# Mutations in a minibinder against Clostridium immunity protein Imm1

The target is the immunity protein Imm1 from Clostridium.

Target sequence: MDFSSLVLMEVDPKDKKFLRELGSYEVSQGAEYITKFYCDGSDIFINFQTDRDVEDWEYSAIFYVFSKEAFANNGYKIEDKDDEYNPSWIVSFPYTEDREEIQKNLDLIGEIIESSLKDAYKEILGKEEEYK

Starting binder sequence: QARSYELGSSEEDAEEVFEEIVEEFGDDLDEESREVLRELLRAAVRRGLSVKYQDPEEARLIFMDGGVFLYGIELGSIRSLLQAARAIRSR

All structures and outcomes described here are computed rather than measured, and come from evaluating the interface of each predicted complex.

## Round 1: E74L and R91M

Binder E74, in strand 4, hydrogen bonds to target S5 and S24, while the binder's terminal R91 rests against target Y85. With both replaced by nonpolar residues, predicted affinity falls, and the starting design remains the running best.

The variant has no reliably modelled pose. Losing the polar group at position 74 may contribute, but the two mutations cannot be separated.

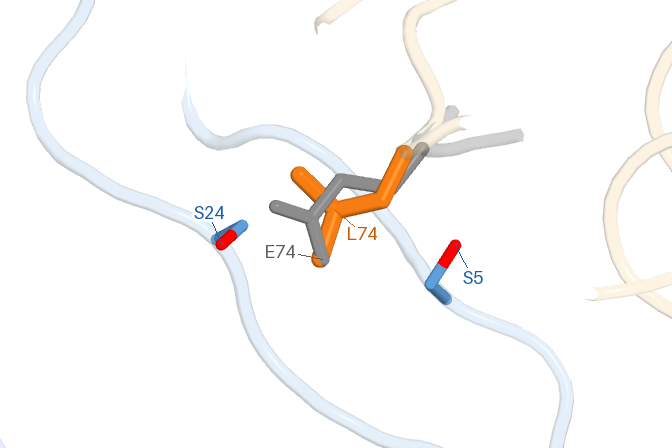
E74L is shown with the old side chain in gray, the new one in orange, and target S5 and S24 in blue. Each close-up shows one of several predicted models, with close polar atoms joined by dashes; the description keeps to bonds found in a majority of the models.

## Round 2: L70V

L70, in binder strand 4, only grazes target T35 and K36. Shortening it to valine leaves predicted affinity about the same, and the mutation is not kept.

Valine makes the same marginal contact, and binder E74 loses a hydrogen bond to target S5. Neither aliphatic side chain appears to contribute much here.

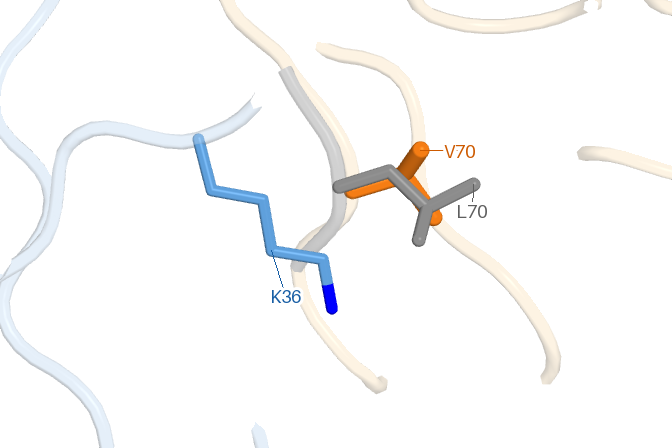
L70V is shown beside target K36.

## Round 3: I62W

Tryptophan replaces I62 in binder strand 3, where the isoleucine lies against target M9 and E21. Predicted affinity holds steady, so I62 stays.

The indole keeps both contacts and reaches target F18. Binder S80 gains a hydrogen bond, while binder R60 and E74 lose bonds to target S24 and S5, respectively. The site seems to accept a larger hydrophobic group, with gains and losses roughly cancelling.

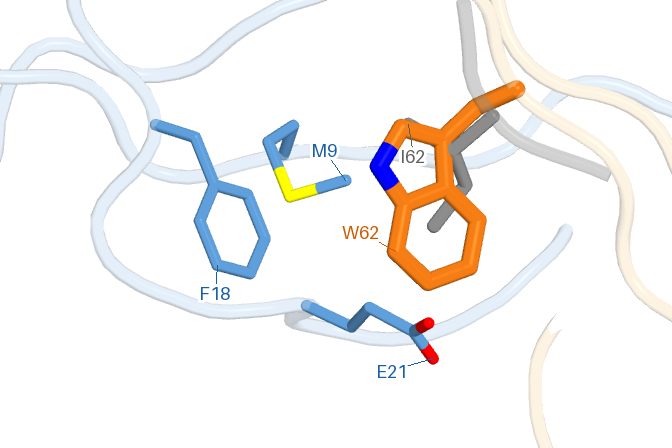
I62W is shown with target M9, F18 and E21.

## Round 4: F69S and Q83Y

F69, in binder strand 4, contacts target M9, V11 and Y38 and shares a backbone hydrogen bond with target K16. Q83, in binder helix 3, sits against target A31 and E32 and bonds to the E32 backbone. Predicted affinity falls for the double mutant, which is set aside.

The prediction cannot place this binder with confidence. Serine removes nonpolar surface and tyrosine adds bulk, and either could be responsible.

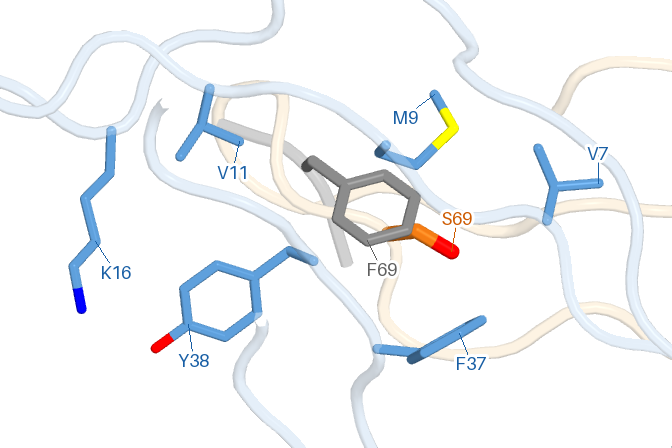
F69S is shown with target V7, M9, V11, K16, F37 and Y38.

## Round 5: Y71L

Y71, in binder strand 4, leans on target L6 and T35. When it becomes leucine, predicted affinity rises, and this variant becomes the running best.

L71 contacts target K36. Binder I62 now reaches target V7, and binder E74 and R79 gain backbone hydrogen bonds to target S5 and S4, although binder Q83 loses touch with target E32. The smaller side chain may let the binder settle closer to the target strand that runs from S4 to V7.

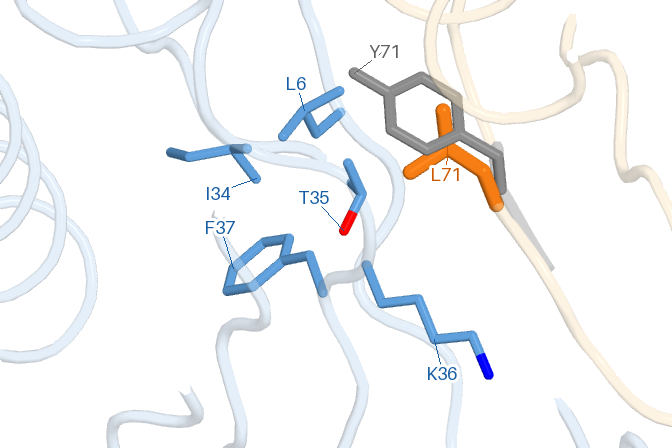
Y71L is shown among target L6, I34, T35, K36 and F37.

## Round 6: G66D

Aspartate replaces G66, a binder loop residue that only brushes target K17 in the running best. There is little change in predicted affinity, and the running best stands.

D66 hydrogen bonds to target K17 through its backbone, and binder I62 loses contact with target V7. The carboxylate forms no salt bridge, which may explain why the added charge brings no benefit.

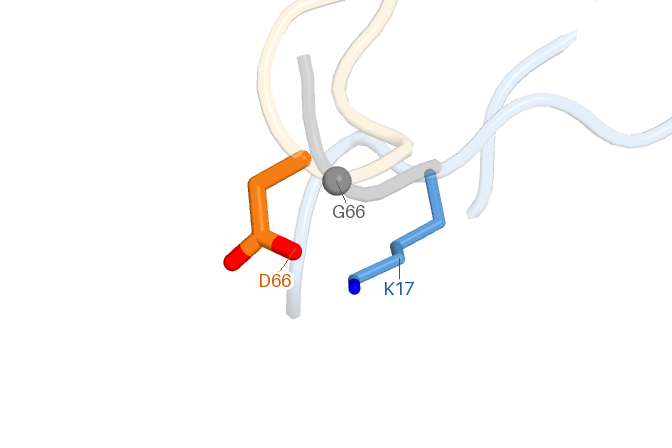
G66D is shown next to target K17.

## Round 7: E74S

Binder E74 pairs its backbone with that of target S5, and also touches and hydrogen bonds to target S5 and S24. With serine in its place, predicted affinity is essentially unchanged, so glutamate is retained.

S74 preserves the backbone pairing and the bond to target S24. A small polar residue apparently supplies most of what this position needs, without a negative charge.

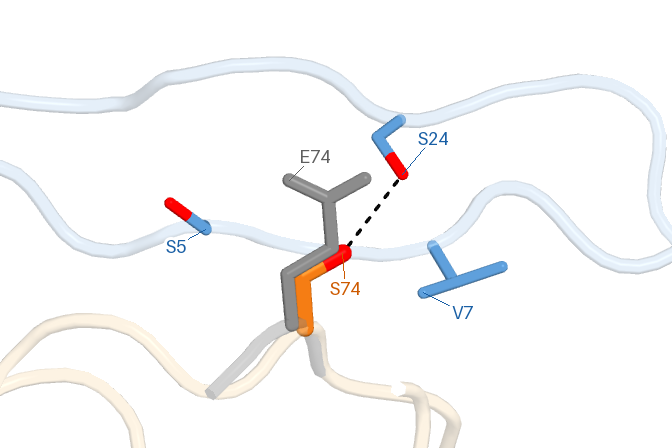
E74S is shown with target S5, V7 and S24.

## Round 8: A87K

A87, in binder helix 3, sits against target T35. On mutation to lysine, predicted affinity falls sharply, and alanine stays.

No dependable pose emerges, so the new contacts are unknown. A plausible reading is that a long, charged side chain cannot fit where a methyl group meets the target.

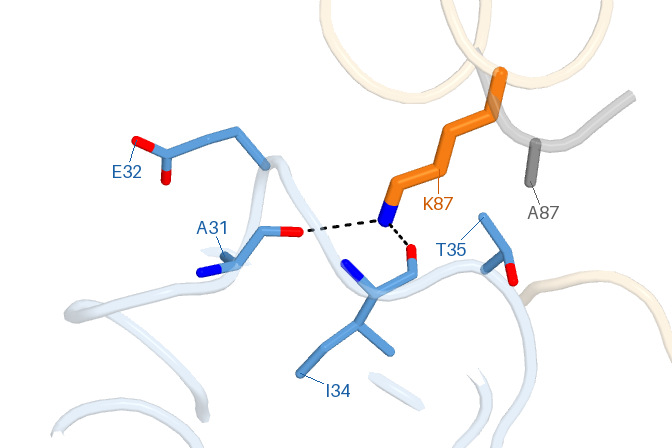
A87K is shown with target A31, E32, I34 and T35.

## Round 9: G66D and L70F

Both binder positions make only faint contact, G66 with target K17 and L70 with target T35 and K36. Predicted affinity rises with the pair of mutations, and both join Y71L in the running best.

F70 lies against target K36, whereas D66 hardly meets target K17. Binder R91 also gains a backbone hydrogen bond with target N86. Because G66D alone is neutral on the same background, L70F probably drives the gain. Its ring may cover the aliphatic part of the lysine better than leucine or valine can.

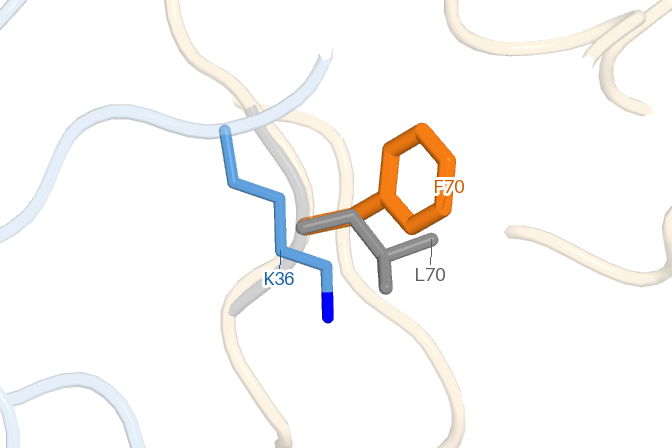
L70F is shown beside target K36.

## Round 10: I62Q

Binder I62 now touches target V7 and M9. Glutamine at this position makes predicted affinity fall steeply, and the mutation is dropped.

Q62 contacts target M9 and F18 and hydrogen bonds to target E21. Elsewhere, binder D55 comes close to the like charge of target E21, and binder R91 loses its salt bridge to target D53. Given that tryptophan is tolerated, the likely cost is placing a polar amide on a largely hydrophobic patch.

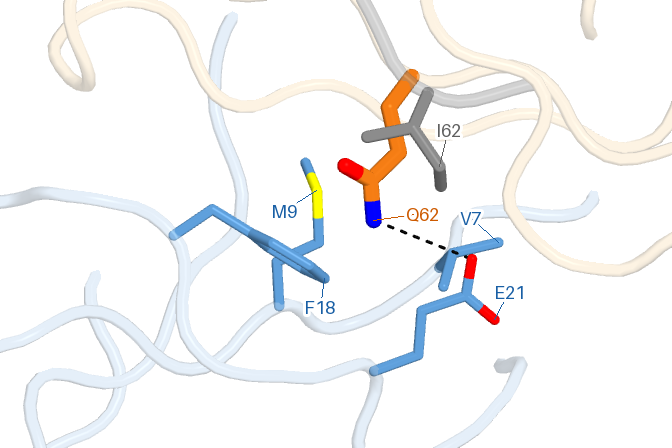
I62Q is shown with target V7, M9, F18 and E21.

## Round 11: F69P

Proline replaces binder F69, which still contacts target M9, V11 and Y38 and bonds to the backbone of target K16. Predicted affinity rises, and F69P is carried forward.

P69 nestles against target M9, V11 and F18. The K16 bond disappears, consistent with proline lacking an amide hydrogen, but neighbouring binder F70 gains a backbone hydrogen bond with target F37. Proline may restrain the backbone in a useful shape while keeping the nonpolar patch covered.

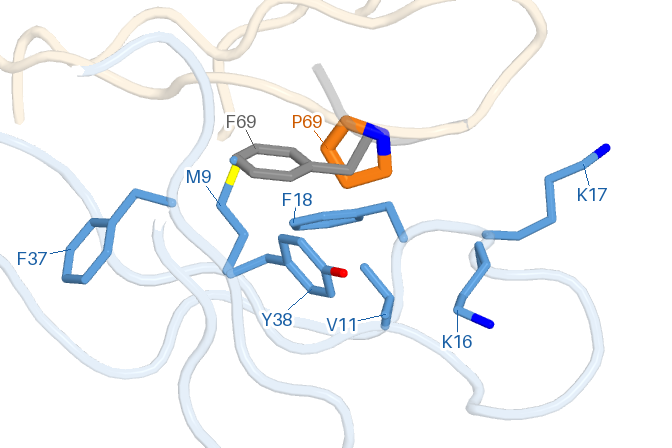
F69P is shown among target M9, V11, K16, K17, F18, F37 and Y38.

## Round 12: G67K

G67, in the binder loop before strand 4, skims target K16, K17 and F18. With lysine here predicted affinity falls, leaving the running best as it is.

K67 lies along target K17 and forms a backbone hydrogen bond with target F18, while binder F70 loses its bond to target F37. Repulsion from the target's run of lysines probably outweighs the added contact.

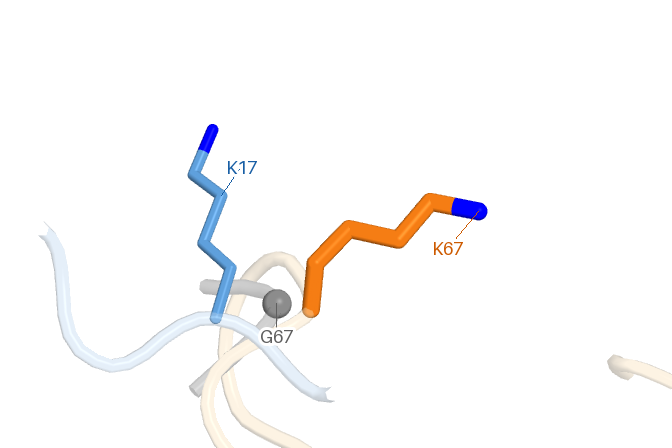
G67K is shown next to target K17.

## Round 13: G67D

The same binder glycine, in light contact with target K16, K17 and F18, becomes aspartate. Predicted affinity rises, and the running best takes on G67D.

D67 forms a salt bridge with target K17. Like lysine, it also rests against K17 and bonds to the target F18 backbone, and the bond between binder F70 and target F37 is again lost. These shared features point to charge as the reason for the opposite outcomes.

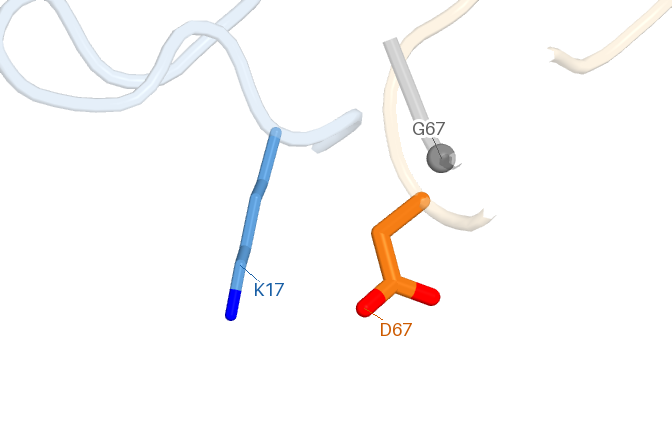
G67D is shown next to target K17.

## Round 14: Q83R

Binder Q83 now fits against target S4, L6 and A31, with hydrogen bonds to S4 and the A31 backbone. Predicted affinity falls by a large margin with arginine, so glutamine stays.

R83 keeps the bond to target S4 and trades the A31 bond for one to the target S5 backbone. Binder E74 loses its backbone pairing with target S5, and binder L71 parts from target K36. The longer, charged side chain may push strand 4 out of position.

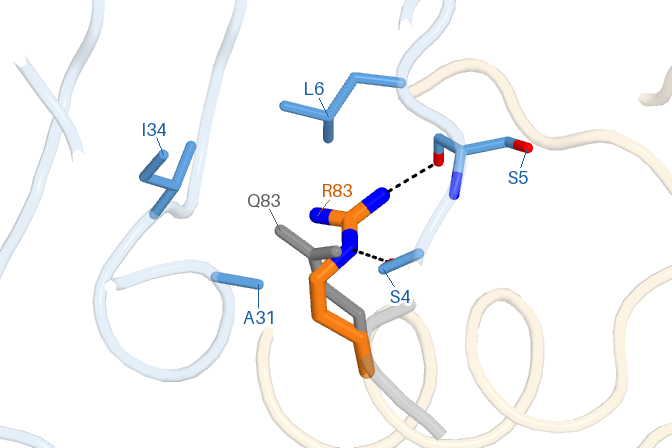
Q83R is shown with target S4, S5, L6, A31 and I34.

## Round 15: S80E

S80, in binder helix 3, hydrogen bonds to the backbone of target S5. Changing it to glutamate causes predicted affinity to fall, and serine is retained.

E80 keeps that bond and adds contact with target S4. However, binder D67 loses its salt bridge to target K17, and binder R60 its hydrogen bond to target S24. Accommodating the larger residue may shift the binder enough to disturb distant contacts.

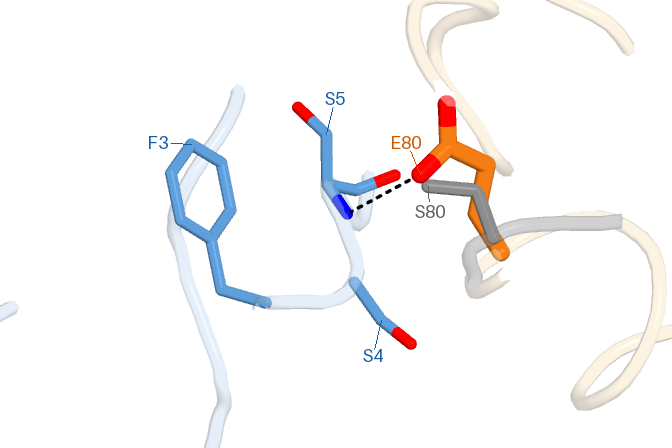
S80E is shown with target F3, S4 and S5.

## Round 16: P69N and I73V

In binder strand 4, P69 contacts target M9, V11 and F18, while I73 scarcely reaches target S5, L6 and V7. With both mutated, predicted affinity falls heavily, and neither mutation is kept.

N69 touches target M9, V11 and Y38 and makes backbone hydrogen bonds to target K16 and K36, while V73 remains peripheral. The salt bridge from binder D67 to target K17 is lost, as is the contact of binder F70 with target K36. A polar, more flexible residue at position 69 is the likelier cause, but no variant isolates it from I73V.

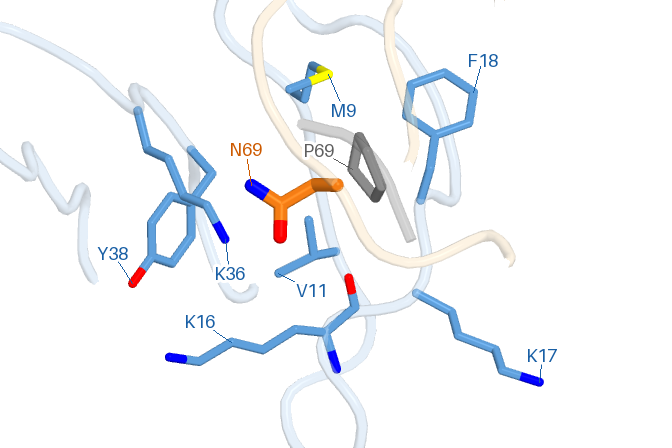
P69N is shown among target M9, V11, K16, K17, F18, K36 and Y38.

## The design with G66D, G67D, F69P, L70F and Y71L

The best design overall is the variant from round 13. Its predicted affinity is far above that of the starting design, and its interface is modelled with confidence.

Final binder sequence: QARSYELGSSEEDAEEVFEEIVEEFGDDLDEESREVLRELLRAAVRRGLSVKYQDPEEARLIFMDDDVPFLGIELGSIRSLLQAARAIRSR

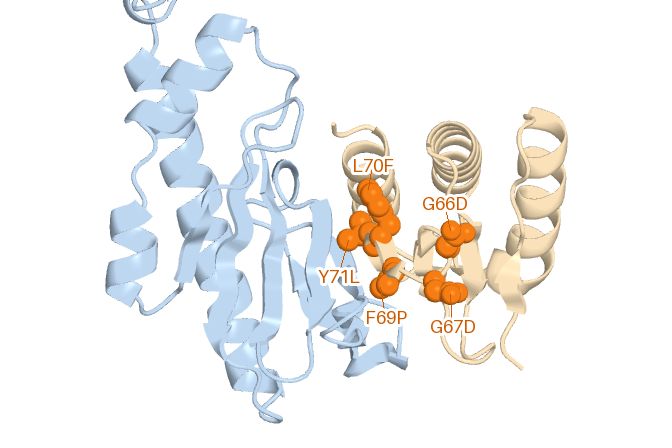
The whole final complex is shown with the target in pale blue, the binder in pale orange, and side chains that differ from the start as orange spheres.

## What Imm1 wants from a binder

The predictions favor a binder whose strand 4 pairs with the target backbone, through binder G72 to target V7 and binder E74 to target S5. Alongside this pairing, they favor nonpolar cover for target M9, V11 and F18, with isoleucine or tryptophan at binder position 62 and proline at 69. Phenylalanine at 70 and leucine at 71 are preferred against target K36.

Among polar contacts, the predictions favor aspartate at binder position 67, facing target K17, whereas the same charge at 66 makes little difference alone. Either glutamate or serine at 74 can hydrogen bond to target S24. The best design also has salt bridges from binder R60 to target E21 and from binder R91 to target D53, though neither is tested in isolation.

The predictions disfavor lysine at binder position 67, glutamine at 62, and longer, charged replacements for S80, Q83 and A87 on the contact face of helix 3. Polar residues at 69 and leucine at 74 may also be worth avoiding, but that evidence comes only from paired mutations.